Side-chain replacements in a minibinder against a CatB-related O-acetyltransferase

The target is a bacterial CatB-related O-acetyltransferase. The site is a mostly helical surface near the start of the sequence shown, where aromatic and aliphatic side chains lie among lysines and arginines.

Target sequence: MRMRETWLGTVLTKYFDKLPARERLLRMVMRREGGQLYSRTLRRVLLAQYGVEVGPYSYGSLLEPGMADRNTTIGAYVSIGPNVRRFGAAHPIESLSLHPFWYNPRLGFVDAADDVPRKSCVIGNDVWIGANVTILPGCDQIGDGSVIGAGSVVTRPVPAFTIVAGNPARVIGERLTEEERIALRARAPWSLQPDAARKALEDIREEQAGR

Starting design, a helical minibinder of 77 residues: MTEAQIKQRFKELGVPQSDIDDGNEFIKIVIKTADADTLRKAIAAHKDLEAKAKNPQHKIVYKYVQVKLSQKLKKMS

The two are predicted to dock like this:
Amino acid sequence: MRMRETWLGTVLTKYFDKLPARERLLRMVMRREGGQLYSRTLRRVLLAQYGVEVGPYSYGSLLEPGMADRNTTIGAYVSIGPNVRRFGAAHPIESLSLHPFWYNPRLGFVDAADDVPRKSCVIGNDVWIGANVTILPGCDQIGDGSVIGAGSVVTRPVPAFTIVAGNPARVIGERLTEEERIALRARAPWSLQPDAARKALEDIREEQAGR
Amino acid sequence: MTEAQIKQRFKELGVPQSDIDDGNEFIKIVIKTADADTLRKAIAAHKDLEAKAKNPQHKIVYKYVQVKLSQKLKKMS
Repeated sequence: MRMRETWLGTVLTKYFDKLPARERLLRMVMRREGGQLYSRTLRRVLLAQYGVEVGPYSYGSLLEPGMADRNTTIGAYVSIGPNVRRFGAAHPIESLSLHPFWYNPRLGFVDAADDVPRKSCVIGNDVWIGANVTILPGCDQIGDGSVIGAGSVVTRPVPAFTIVAGNPARVIGERLTEEERIALRARAPWSLQPDAARKALEDIREEQAGR
Repeated sequence: MTEAQIKQRFKELGVPQSDIDDGNEFIKIVIKTADADTLRKAIAAHKDLEAKAKNPQHKIVYKYVQVKLSQKLKKMS
């Protein structure tokens, strides 16, 4: 099965902000497109309306509107547990006051030059993020093949093929041998449709066994 | 264009029943939740999409939505 779209998806893609019950309509269309794993309309709406980019065959709570702040990129084949949030901005802890009156120009006391930075985050491919994880602005990258344990607070970048957990999250392990990591990078299964990705993974397994 | 004419066009163009069913569910949700202003915006959006669509099956489904929402809008006055 591959990425899917429908004629109703075009309605939502182009006119999302003009529709009533738009989250209910998005869920309806997403189900017709095979759910979060396959829906092209979900991805188009997330990008256009929420500034969240999502690769193919990913699923979980960060794909729900509003759970990830703007400038979040999620790769392919990512598994995300319930109640995961990604924040792109923080209050300015070095300033005399923490209050947004003094940095948010929409509130009428300051102009745009005083606003806090909006940070980006790139979540790689084949990442597993456990339930109840919070990703903070200090984390601008979560590497391919990494695992974030449930309930963790991620404050810093996560290297590829590492397992992190805790508040703040710390490295508690690593995944795969270096040979396996090299094989994955070379064959790039996460750039492929599921049938081809399965074949690539089987080929890597056979190569490792024949050594 | 009447609803009967549209249903005949569904048959002539071979519009999949799943597309018709999806359209009907969309219409149901919109009608239950929209005020008149929102209905006018949804009708205008489908008119625009109908005009731009190249696939005749999509054109007629966009038209169908317009007719159904317009019927509801008329009843609200």

All structures and binding effects described here are computed predictions, not experimental findings. Replacements are always in the binder, and each variant is built on and compared with the incumbent, the best design up to that point.

(1) Phe26Asn+Ala45Arg: a far worse binder in the prediction. In the starting design, Phe26 on helix 2 rests against target Leu8, Val11 and Leu25, and Ala45 on helix 3 meets target Tyr15. The variant cannot be placed reliably on the target, so its contacts are unknown. A small polar amide probably suits the hydrophobic patch poorly, and arginine may crowd the tyrosine, but the two effects cannot be separated. The starting design remains the incumbent.

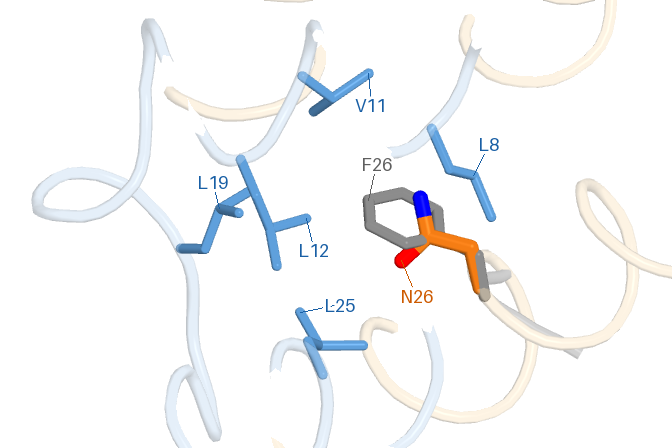
Phe26Asn is laid onto the starting design's pose beside target Leu8, Val11, Leu12, Leu19 and Leu25, with the old side chain gray, the new one orange and target residues blue. Dashes in these pictures mark polar contacts in a single prediction; the text follows the consensus of the predictions, so the two can differ.

(2) With Ala45Ser+Asp48Tyr applied, binding to the target is predicted to be reduced. Both positions lie on helix 3 and face target Tyr15. Serine keeps the contact that alanine makes, but where Asp48 lies against Tyr15 and hydrogen-bonds to it, the new tyrosine only grazes it. Losing that interaction is a plausible cause, although the more polar serine may contribute. Neither replacement is kept.

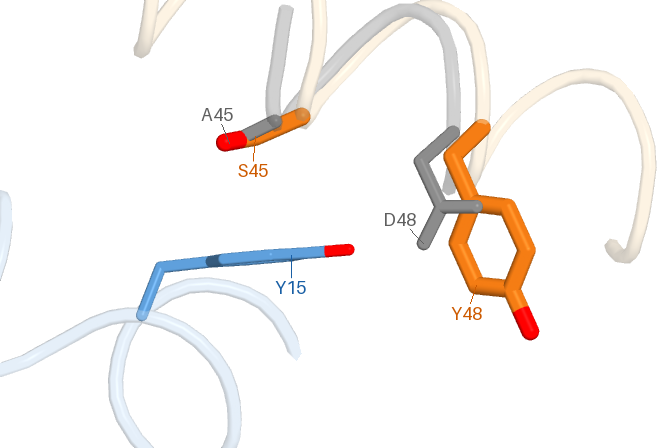
Ala45Ser+Asp48Tyr is shown with target Tyr15.

(3) Under Glu25Pro+Leu49Gly, predicted affinity for the target goes down sharply. In the incumbent, Glu25 on helix 2 touches target Met28 and forms a salt bridge with target Arg32, while Leu49 on helix 3 covers target Val11 and Tyr15. No dependable bound arrangement emerges for the variant. Proline interrupts helical hydrogen bonding, and glycine loosens a helix while removing the side chain, so either could disturb the binding face. The incumbent stands.

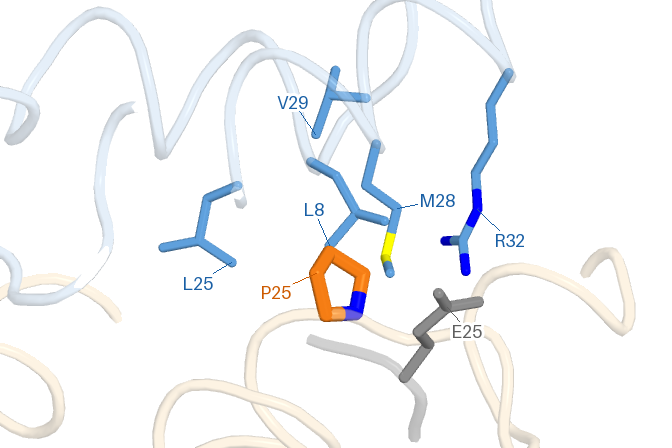
Glu25Pro is shown with target Leu8, Leu25, Met28, Val29 and Arg32.

(4) Ala45Ile: a worse binder, as modelled. Isoleucine still meets target Tyr15, but the neighbouring binder residue His46 loses its contact with target Val11. The larger, branched side chain may shift how helix 3 sits on the target. Alanine is retained.

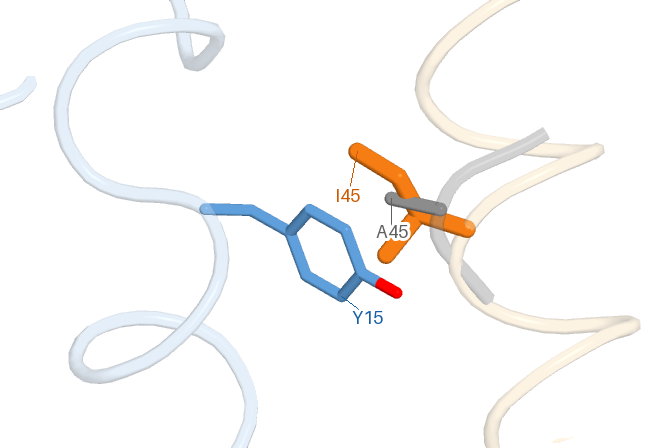
Ala45Ile is shown with target Tyr15.

(5) With Asp22Ala+Leu49Thr applied, binding is expected to be greatly enhanced. On helix 2, Ala22 stays against target Arg32 but gives up the aspartate's salt bridge. On helix 3, Thr49 touches target Thr10 and Val11, where leucine touches Val11 and Tyr15. Elsewhere, binder Glu25 gains a salt bridge with target Arg31, binder Phe26 trades target Val11 for Met28, and binder Thr33 leaves target Ala21. The smaller side chains may let the helices settle into a better fit, though neither replacement can be credited alone. This variant becomes the incumbent.

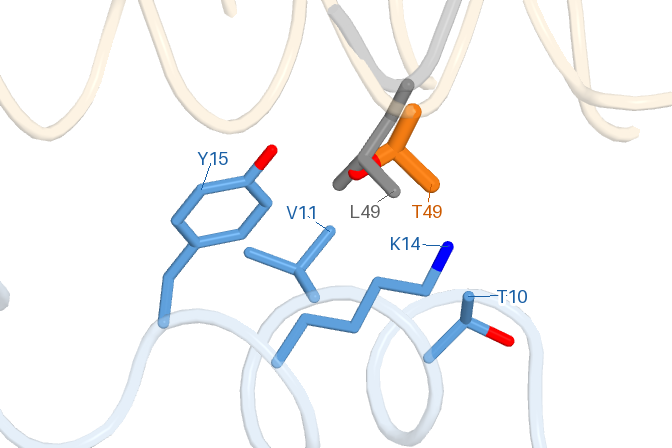
Leu49Thr is shown with target Thr10, Val11, Lys14 and Tyr15.

(6) Under Val61Leu, computed affinity goes up. This helix 4 position lies against target Trp7 both before and after. Binder Phe26 now also reaches target Leu12, and binder Thr33 regains target Ala21. Leucine is longer than valine and better suited to a helix, so it may fit the indole ring more comfortably. The replacement is carried forward in the new incumbent.

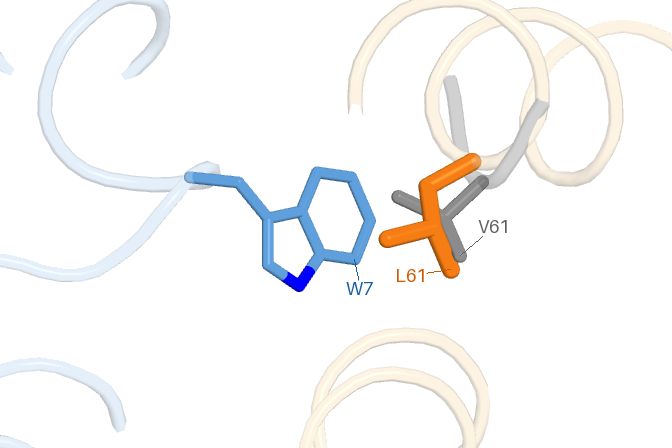
Val61Leu is shown with target Trp7.

(7) His46Tyr+Tyr62Trp: a worse binder by prediction. Tyr46 on helix 3 keeps the histidine's contact with target Val11 and adds target Leu19. Trp62 on helix 4 keeps target Trp7 and Val11 and adds Leu8, but lacks the tyrosine's hydrogen bond to the Trp7 backbone. Meanwhile binder Phe26, Lys41 and Thr49 lose target Leu12, Lys18 and Thr10, respectively. The larger rings seem to gain local contact at the expense of the wider fit, and the pair is dropped.

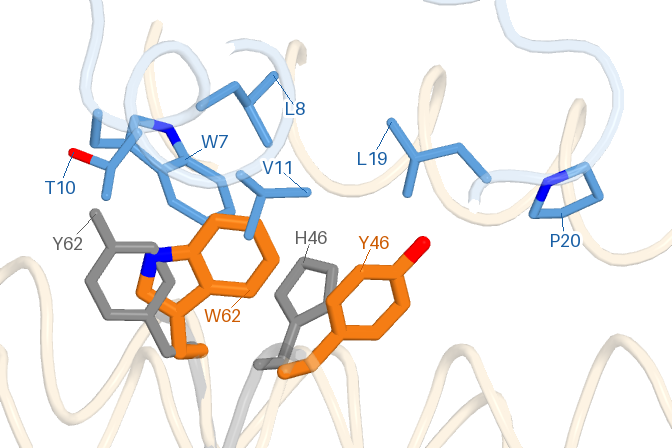
His46Tyr+Tyr62Trp is shown with target Trp7, Leu8, Thr10, Val11, Leu19 and Pro20.

(8) With Lys28Asp applied, predicted binding is roughly maintained. Neither side chain at this helix 2 position makes lasting contact with the target, which probably explains why reversing the charge matters so little. The incumbent keeps lysine.

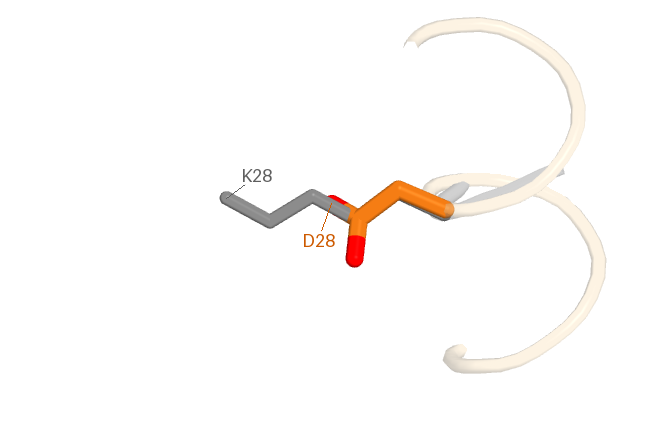
Lys28Asp is shown, with no target residue close enough to draw.

(9) Under Ala45Val, modelled affinity holds about steady. Valine keeps target Tyr15 and adds target Lys18. In exchange, binder Lys41 loses that same lysine, binder Phe26 loses target Leu12, and binder Asp48 loses the salt bridge it makes with target Lys14 in the incumbent. Gains and losses may cancel. Valine could be easier to accommodate than the larger isoleucine, but the two are tested in different incumbents. Alanine stays.

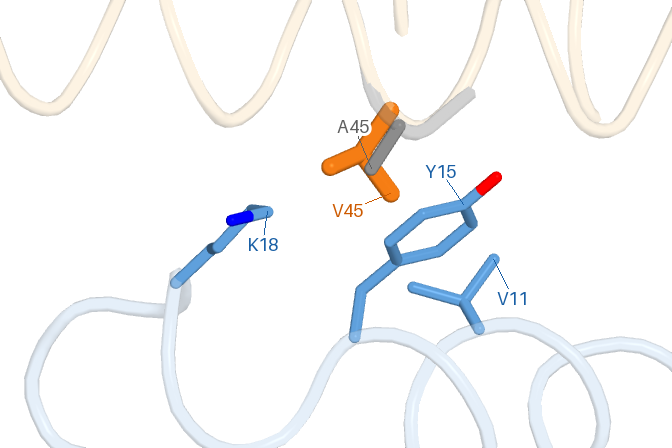
Ala45Val is shown with target Val11, Tyr15 and Lys18.

(10) Glu25Asp+Asp48Glu: essentially no change in predicted binding. The shorter Asp25 keeps target Met28 and the salt bridge to target Arg32, but loses the one to Arg31. The longer Glu48 keeps its packing and hydrogen bond with target Tyr15, but loses the salt bridge to target Lys14. The lost ion pairs appear dispensable, perhaps because water competes for these charges. The incumbent is unchanged.

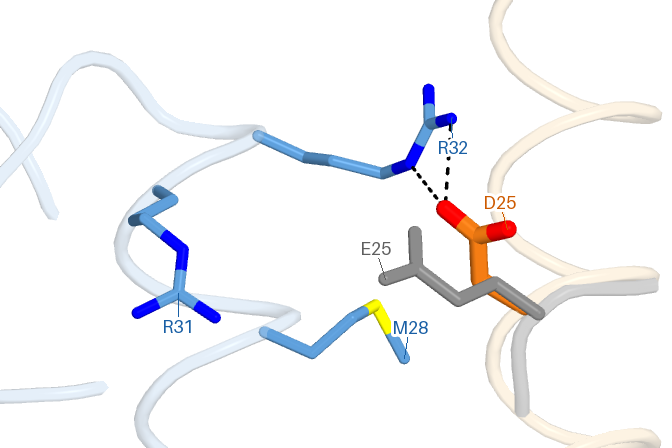
Glu25Asp is shown with target Met28, Arg31 and Arg32.

(11) With Asp19Ala+Ala34Glu applied, binding is predicted to be greatly reduced. Ala19 on helix 2 preserves the backbone hydrogen bond to target Trp7 but no longer lies against it as aspartate does. In the loop after helix 2, Ala34 touches target Pro20, whereas glutamate finds no stable partner. Binder Glu25 also loses its salt bridge to target Arg31, and binder Thr33 loses target Ala21. Contact thus thins at both ends of helix 2, and either replacement or both may be responsible. Neither is adopted.

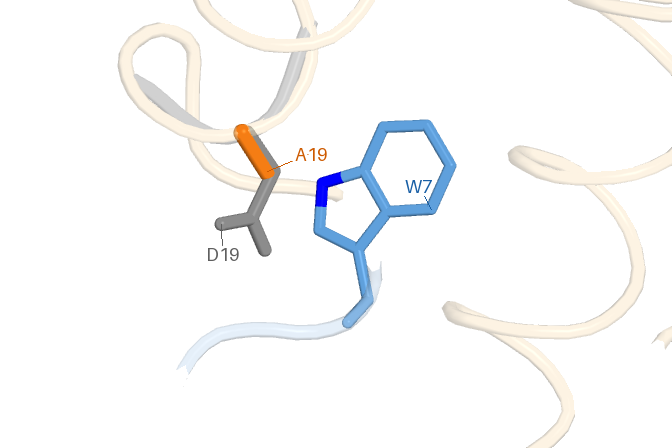
Asp19Ala is shown with target Trp7.

(12) Under Glu25Gln+Tyr62Asp, expected affinity stays about level. Gln25 remains on target Met28 and replaces the salt bridges to target Arg31 and Arg32 with a hydrogen bond to Arg32. Asp62 still touches target Trp7 but loses the hydrogen bond to its backbone and the contact with target Val11. Binder Phe26 shifts from target Leu12 to Leu19. Neither the charge at 25 nor the ring at 62 appears essential, although one replacement could be offsetting the other. The incumbent is retained.

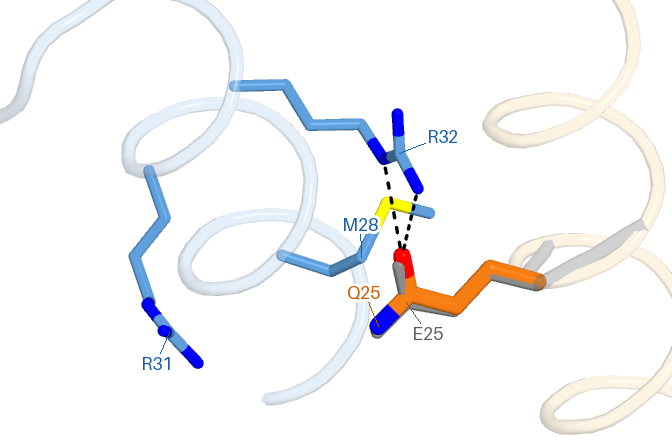
Glu25Gln is shown with target Met28, Arg31 and Arg32.

(13) Lys41Val: no appreciable change in computed binding. Both side chains at this helix 3 position rest against target Lys18. The contact probably depends on hydrocarbon surface, which lysine and valine can each supply. Valine is not carried forward.

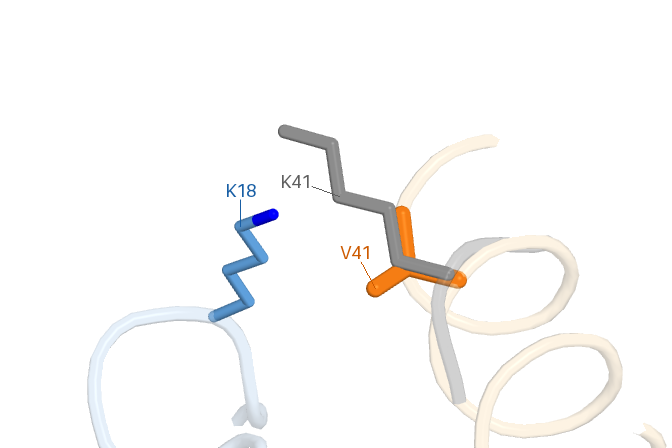
Lys41Val is shown with target Lys18.

(14) With Asp21Glu+Phe26Tyr applied, modelled binding is largely maintained. Either acid at position 21 on helix 2 only brushes target Arg32. Tyr26 keeps the phenylalanine's contacts with target Leu8, Leu25 and Met28 but loses Leu12, which suggests that the ring still does its job with a hydroxyl attached. The incumbent stays as it is.

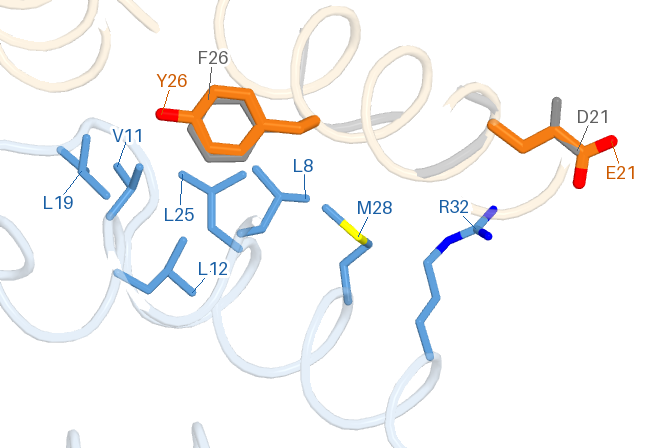
Asp21Glu+Phe26Tyr is shown with target Leu8, Val11, Leu12, Leu19, Leu25, Met28 and Arg32.

(15) Under Ala36Lys, predicted affinity holds roughly steady. Neither residue at this helix 3 position engages the target consistently, so the added length and charge are probably accommodated in solvent. The replacement is not kept.

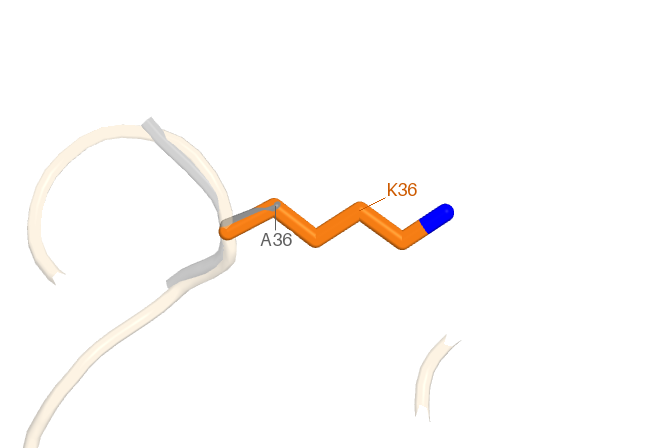
Ala36Lys is shown, with no target residue near enough to draw.

The best design overall is variant 6, which carries Asp22Ala+Leu49Thr+Val61Leu. It is predicted to bind far better than the starting design, and its interface is modelled with confidence.

Final sequence: MTEAQIKQRFKELGVPQSDIDAGNEFIKIVIKTADADTLRKAIAAHKDTEAKAKNPQHKILYKYVQVKLSQKLKKMS

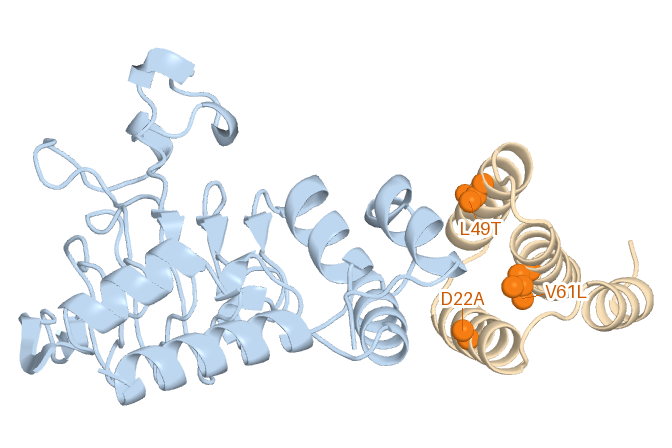
The whole final complex is shown with the target pale blue, the binder pale orange and the side chains that differ from the start as orange spheres.

The predictions favor a binder that covers the target's nonpolar surface without crowding it. On helix 2, that means an aromatic ring at position 26, phenylalanine or tyrosine, against target Leu8, Leu25 and Met28. Binder Ile29 and Val30 extend this face, and Ala34 meets target Pro20. Target Trp7 is surrounded by binder Asp19, His58, Leu61, Tyr62 and Val65, with leucine preferred to valine at 61. Small side chains are favored at 22 and 49, where alanine and threonine help as a pair, and at 45, where alanine or valine fits against target Tyr15. Either acid at 48 can hydrogen-bond to that tyrosine, and an acid or glutamine at 25 can engage target Arg32. Individual salt bridges seem to matter less than fit, and binder positions 21, 28, 36 and 41 tolerate the replacements tried.

The predictions disfavor isoleucine at 45. On the evidence of paired replacements only, they also argue against a small polar residue at 26 with arginine at 45, proline and glycine in the contacting helices, tyrosine at 48 with serine at 45, larger rings at 46 and 62, and trimming Asp19 while placing an acid at 34.